# Fitting a helical minibinder to a VapC toxin

The target was a VapC family toxin from a type II toxin-antitoxin system of Fibrobacter sp. Its site mixes methionine, leucine and tyrosine with arginines and glutamates, so a binder has to cover greasy side chains without stranding the charges beside them. Every structure and outcome here came from computation, not from an assay.

Target sequence: MATESSQKLKVYAETTFFSYLTGRLTTDRLVTYRQMLTRSWWTNVAPLCEVFVSQHVIAEAKDGDSEQADKRLSSIAGVSELDGFKPEVIELARKLIDGFAVPKTEGADALHIATAAYYGMDVLLTWNCKHMANPFTLPKTKKILEAAGFACPNVTTPERFMEDQENE

Starting binder, 82 residues: MSRRVRRLLVIGMIRALLEAPDNDREFREHAKVFADIAREVLDPSDREEREFYDAIMEYLDTGDAERLKRRLRRILRELRRA

Backbone model:
């Protein structure tokens, strides 16, 4: 009996994912909606994927209230870690900023995209629709990454990820 | 919104209520927010989604959190089998 090769999607989850995953439950309807989807993604979808973070995610997760930071860091424990400080990753992030795909004030966002692209991630999973999962800037991101020799990951939200999986 | 995403959302909301600490002073308010979300995005023709909404509204009317949790555990089992 021939065994078919199976390949899990490689998913780089950046800091906003973990913020919604572990954040204190709120009464704001939109925040709550994202929290519930994120928690369900983690329980039901993450086991079907290879999930990765980097030092940049860990550094951002340490910021803010210490109790909430501890919760984010606890959820990240055991997740595979990519080396986001490789010179090639830093240079790629600079190209994204220099090419105006990411504002110069948003260096961490550029580093997330660059890390995901450099390591060949299939997905960059984020709730940051302003600077990452933004359909008005993603074509420029893709152009810059491809000019540098890298495929652009699918930069998407947990909600959109789950919608796309059903349709495939 | 696809049925798969709606189902995952309901699972998340159920687990949040079932895992709430016994002294959660915001339990009722969270249930109210979940009812608001359900009205906006869930499908009343889907049996489990309708049962979820009905269970929340019964609790908001009666205050019977233990009955709510029993109903939610049943719905959760049904959702995981589908």
């Amino acid at each position: 009996m021939a065994t078919e090769s199976s390949q899990k999607l490689k998913v780089y989850a950046e800091t906003t994912f973990f913020s919604y995953l572990t954040g204190r439950l709120t009464t704001d309807r939109l925040v709550t909606y994202r929290q519930m989807l994120t928690r369900s993604w983690w329980t039901n979808v993450a086991p079907l994927c290879e999930v990765f973070v980097s030092q940049h995610v860990i550094a951002e997760a340490k910021d803010g209230d210490s109790e909430q930071a501890d919760k984010r860091l606890s959820s990240i424990a055991g997740v595979s870690e990519l080396d986001g400080f490789k010179p090639e990753v830093i240079e790629l992030a600079r190209k994204l900023i220099d090419g105006f795909a990411v504002p110069k004030t948003e260096g961490a966002d550029a580093l997330h995209i660059a890390t995901a692209a450099y390591y060949g991630m299939d997905v960059l999973l984020t709730w940051n629709c302003k600077h990452m999962a933004n359909p008005f800037t993603l074509p420029k991101t893709k152009k810059i990454l491809e000019a540098a020799g890298f495929a652009c990951p699918n930069v998407t939200t947990p909600e959109r990820f789950m919608e796309d999986q059903e349709n495939e | 919104m696809s049925r798969r995403v709606r189902r995952l959302l309901v699972i998340g909301m159920i687990r949040a209520l079932l895992e709430a600490p016994d002294n959660d002073r915001e339990f009722r308010e969270h249930a109210k927010v979940f009812a608001d979300i359900a009205r906006e995005v869930l499908d009343p023709s889907d049996r489990e989604e309708r049962e979820f909404y009905d269970a929340i509204m019964e609790y908001l009317d009666t205050g019977d959190a233990e009955r709510l949790k029993r109903r939610l555990r049943r719905i959760l089992r049904e959702l995981r089998r589908a």

The binder met the site mainly through two helices, and this starting design served as the first lead.

## Candidate 1: glutamate in place of Asp36

This mutation was predicted to be neutral for binding. Asp36, on the binder's second helix, only grazed the target's Arg29, and glutamate did the same. The extra methylene kept the charge but made no new contact, and the lead was unchanged.

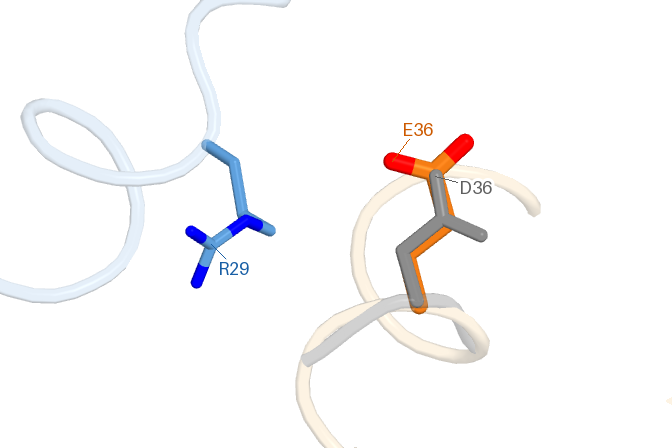
Glutamate in place of Asp36 near the target's Arg29, with the old side chain gray, the new one orange and target residues blue. Dashes in these pictures mark polar contacts in a single prediction; the discussion ignores those that don't recur across predictions.

## Candidate 2: valine in place of Ala16

This variant probably bound the target better. Ala16, on the first helix, rested on the target's Met36; valine kept that contact and reached the target's Leu25 too. Its two added methyl groups plausibly filled nonpolar space. Elsewhere, the binder's Val33 and Val41 gained packing, while its Ser2 and Val5 let go of the target's Glu163. This became the current lead.

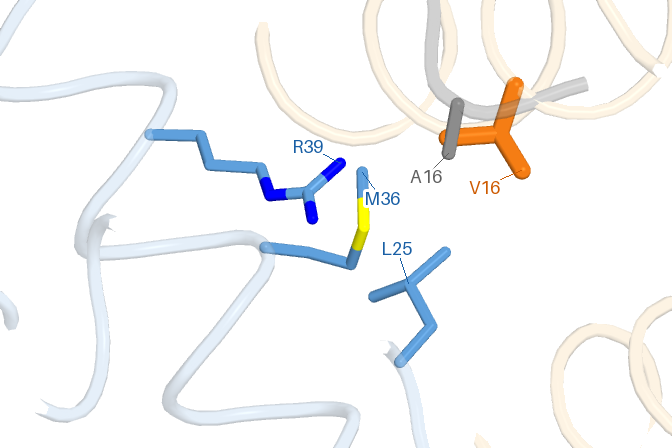
Valine in place of Ala16, with the target's Leu25, Met36 and Arg39.

## Candidate 3: tyrosine in place of Val41

The modelled complex was likely looser than the current lead's. Val41, on the second helix, lay against the target's Tyr33, as did the new ring, which found no additional partner. The contacts did not explain the decline, and valine stayed.

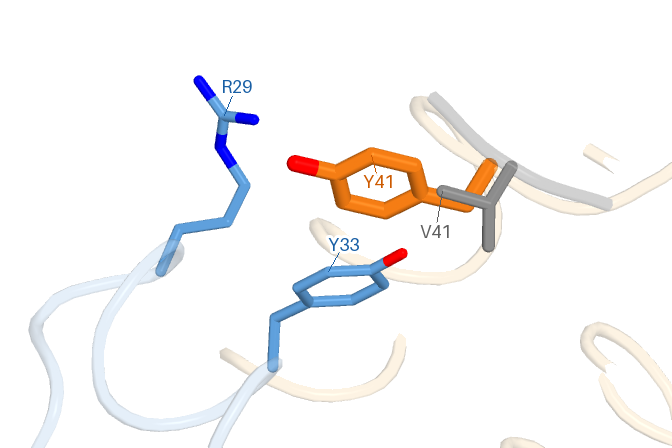
Tyrosine in place of Val41, with the target's Arg29 and Tyr33.

## Candidate 4: glutamate in place of Asp36

On the Val16 background, this mutation had no appreciable predicted effect. Either acid now packed against the target's Arg29. Elsewhere, one hydrogen bond formed, from the binder's His30 to the backbone of the target's Leu25, and another was lost. Aspartate was retained.

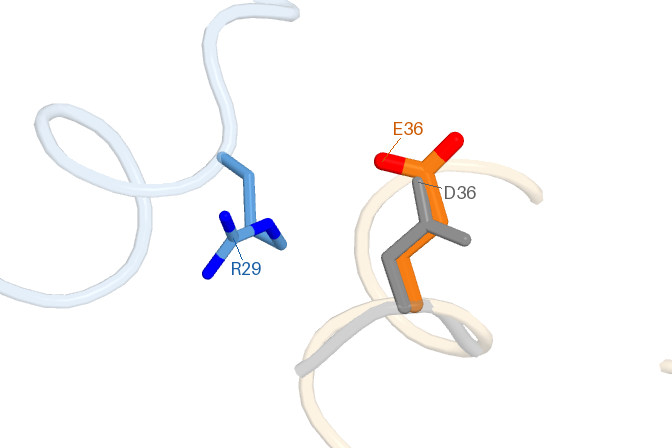
Glutamate in place of Asp36, beside the target's Arg29.

## Candidate 5: leucine in place of Val33

The prediction was for a far worse binder. Val33, on the second helix, nestled among the target's Thr27, Arg29 and Thr32, where a loop runs into a helix. With leucine, the binder could not be placed reliably. Leucine is also nonpolar, so its length or shape was the likelier problem. It was dropped.

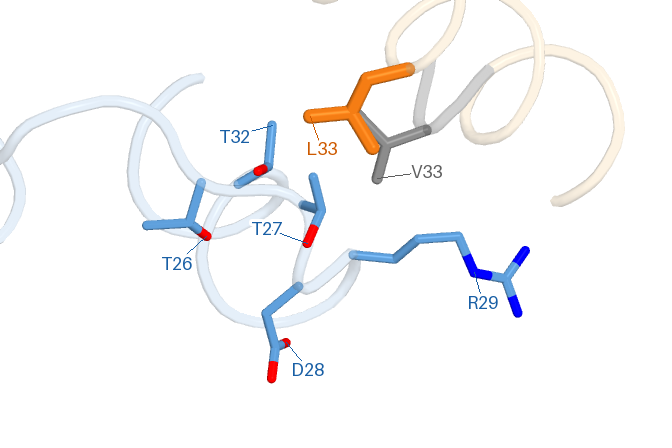
Leucine in place of Val33, with the target's Thr26 through Arg29 and Thr32.

## Candidate 6: glutamine in place of Val33

This variant was expected to bind much less tightly than the current lead. Again, valine's snug seat gave way to an uncertain placement. Since a polar and a nonpolar replacement both fared badly, I inferred that the spot suited a short, beta-branched side chain. Valine remained.

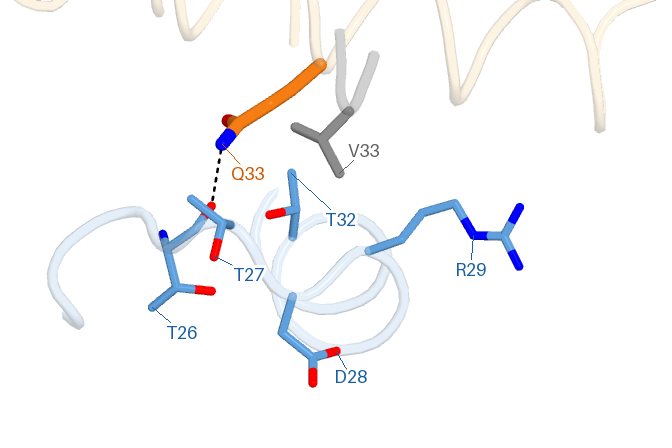
Glutamine in place of Val33, with the target's Thr26 through Arg29 and Thr32.

## Candidate 7: tyrosine in place of His30

This mutation hurt predicted binding severely. His30, on the second helix, leaned on Leu25 in the target's loop, and tyrosine kept that contact. The larger ring may have fitted the loop poorly, but no lost contact accounted for the drop. Histidine was kept.

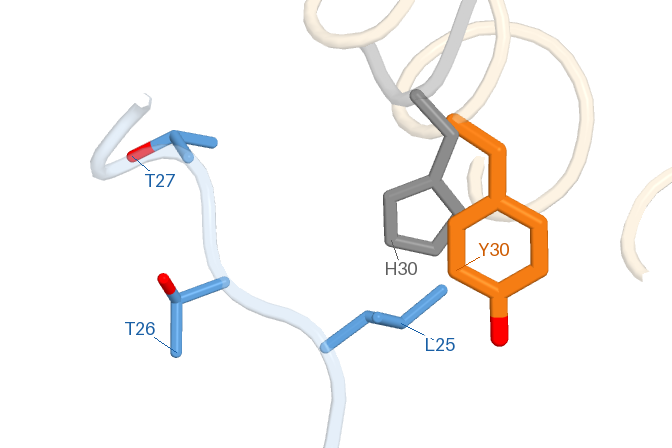
Tyrosine in place of His30, with the target's Leu25, Thr26 and Thr27.

## Candidate 8: tyrosine in place of Arg4

This variant probably bound about as well as the current lead. Arg4, early in the first helix, hydrogen-bonded to the target's Gln165; tyrosine merely brushed Gln165 and neighboring Met162. The binder's Ser2 and Val5 regained the target's Glu163, so the lost bond was either minor or offset. The mutation was not adopted.

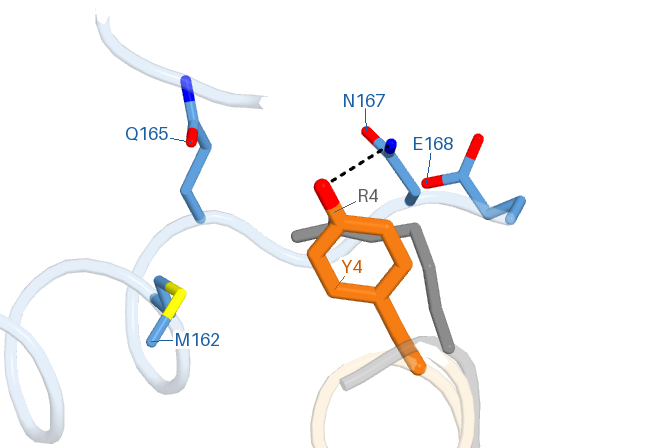
Tyrosine in place of Arg4, with the target's Met162, Gln165, Asn167 and Glu168.

## Candidate 9: histidine in place of Ile37

The complex was predicted to be far looser than the current lead's. Ile37, on the second helix, covered the target's Thr32 and Tyr33, whereas histidine left no dependable binding arrangement. A flat, polar ring was presumably a poor substitute for branched hydrocarbon there. Isoleucine stayed.

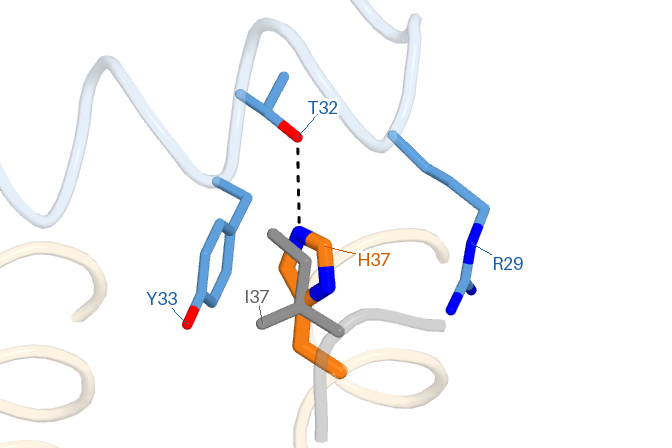
Histidine in place of Ile37, with the target's Arg29, Thr32 and Tyr33.

## Candidate 10: phenylalanine in place of Leu9

The computed effect on binding was strongly unfavorable. Leu9, on the first helix, sat against the target's Tyr33, Met36 and Leu37. Phenylalanine touched the same residues, but the binder's Arg4 lost its hydrogen bond and its Val33 slipped off the target's Arg29. The rigid ring may have nudged both helices out of position, and it was discarded.

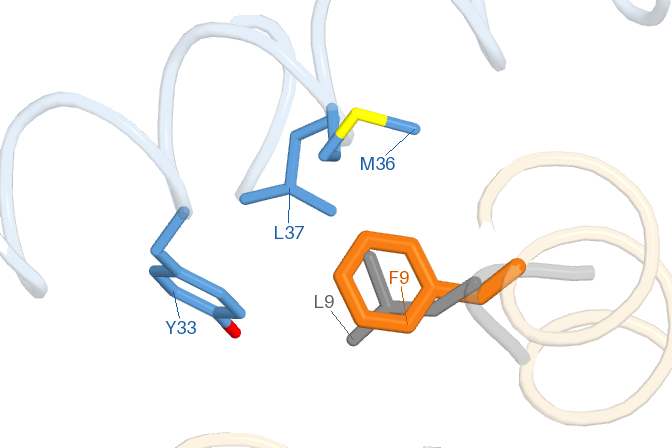
Phenylalanine in place of Leu9, with the target's Tyr33, Met36 and Leu37.

## Candidate 11: asparagine in place of Phe34

This was probably a worse binder. Phe34, on the second helix, spanned the target's Thr32 and Met36; asparagine reached only Met36. The binder's Met1 and Val41 also left the target's Tyr33. New contacts along the first helix apparently did not make up for the lost nonpolar cover, so phenylalanine was retained.

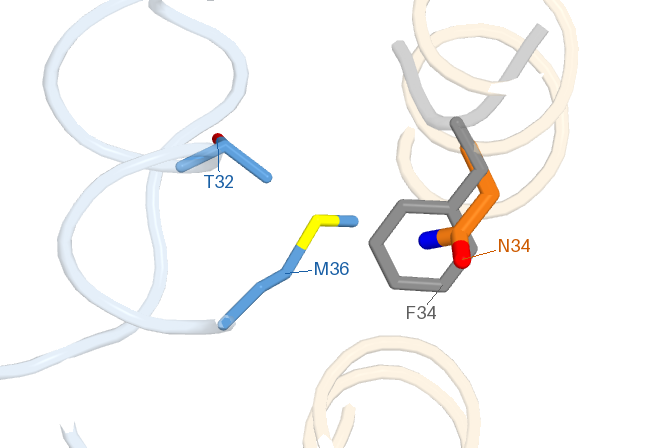
Asparagine in place of Phe34, with the target's Thr32 and Met36.

## Candidate 12: tryptophan in place of Val16

This variant was expected to bind less tightly than the current lead. The indole touched the target's Leu25 and Met36, just as valine had, while the binder's Val33 lost the target's Arg29. Valine thus outranked both alanine and tryptophan, suggesting room for only modest bulk. It stayed in the lead.

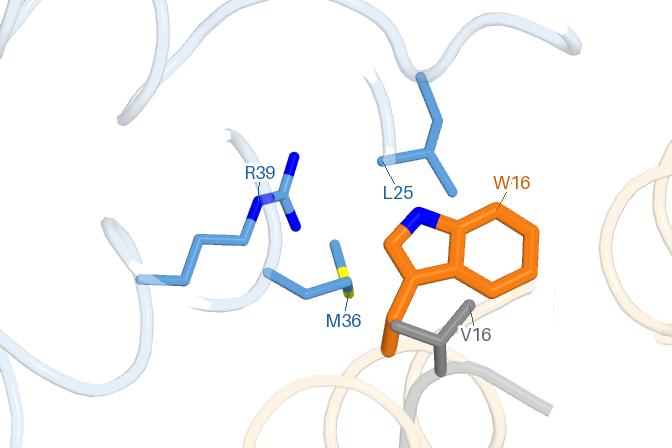
Tryptophan in place of Val16, with the target's Leu25, Met36 and Arg39.

## Candidate 13: threonine in place of Gly12

This mutation helped predicted binding. Gly12, on the first helix, scarcely met the target's Met36, whereas threonine packed against both Met36 and Arg39. A small, partly polar side chain plausibly filled a gap where grease bordered charge.

The binder's Val16 lost the target's Leu25, and its Arg4 lost a hydrogen bond. Its Ser2 and Val5 returned to the target's Glu163, but they had also done so in poorer candidates. This became the current lead.

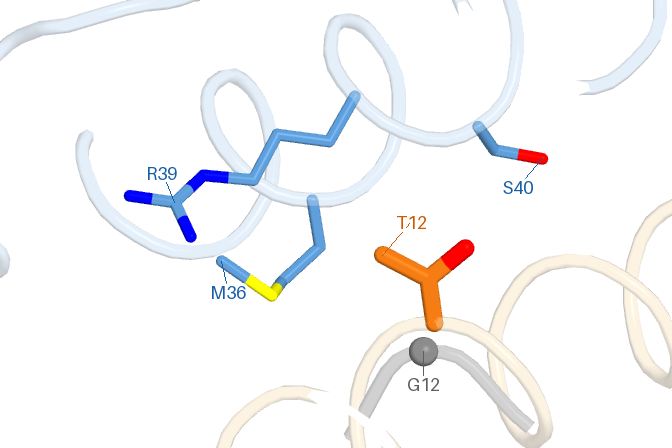
Threonine in place of Gly12, with the target's Met36, Arg39 and Ser40.

## Candidate 14: tyrosine in place of Val41

With Thr12 present, this variant probably bound about as well as the current lead. Tyrosine preserved valine's packing on the target's Tyr33 and now hydrogen-bonded to the target's Arg29; the binder's Ser2 and Arg4 also gained hydrogen bonds. These may have offset the cost seen in candidate 3, but valine was kept.

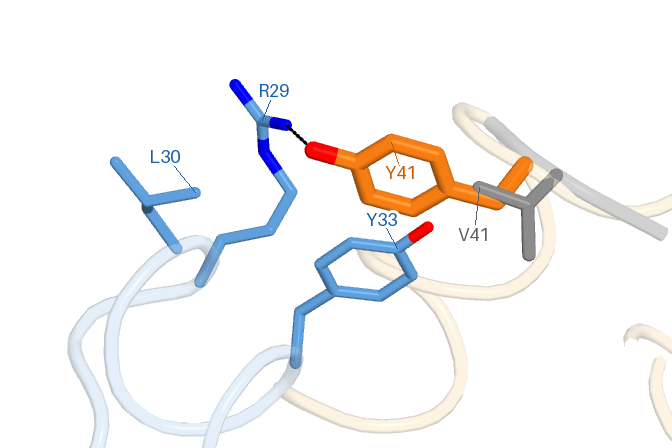
Tyrosine in place of Val41, with the target's Arg29, Leu30 and Tyr33.

## Candidate 15: glutamate in place of Asp36

The modelled complex was likely no different in strength from the current lead's. Both acids lay against the target's Arg29, and nothing else shifted. Chain length seemed unimportant here, and aspartate remained.

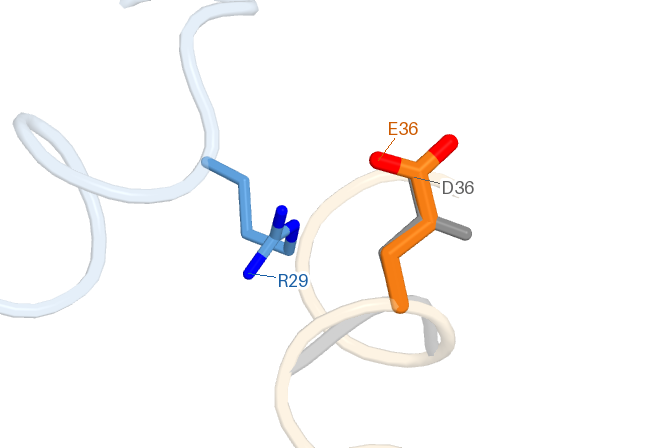
Glutamate in place of Asp36, alongside the target's Arg29.

## What the target wants from a binder

The best design was candidate 13, carrying valine in place of Ala16 and threonine in place of Gly12. Its interface was confidently modelled, and it was predicted to bind far better than the start.

Final binder: MSRRVRRLLVITMIRVLLEAPDNDREFREHAKVFADIAREVLDPSDREEREFYDAIMEYLDTGDAERLKRRLRRILRELRRA

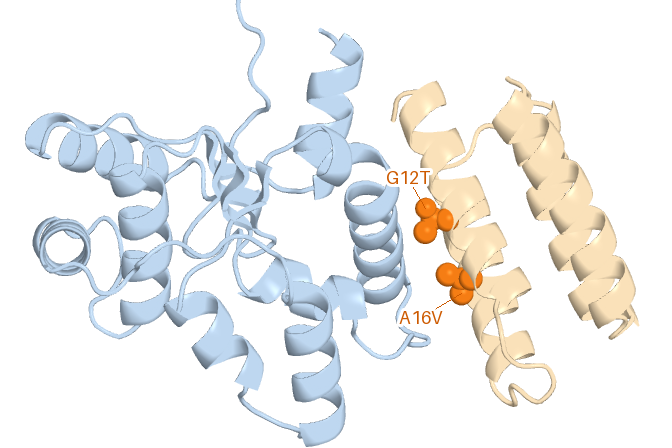
The final complex, with the target pale blue, the binder pale orange and the side chains that differ from the start as orange spheres.

The predictions favored close, mostly nonpolar packing around the target's Thr32, Tyr33 and Met36. On the binder's first helix, that meant leucine at 9 and small branched residues at 12 and 16, all meeting Met36 alongside the binder's Met13. On the second helix, they favored histidine at 30, valine at 33, phenylalanine at 34 and isoleucine at 37. The binder's Glu40 formed a salt bridge with the target's Arg29, though its value went untested.

The edges were more forgiving: binder position 36 accepted either acid, and position 4 arginine or tyrosine. Tyrosine at 41 was at best neutral. The predictions argued against larger rings at 9, 16 and 30, longer chains at 33, and polar replacements at 34 and 37.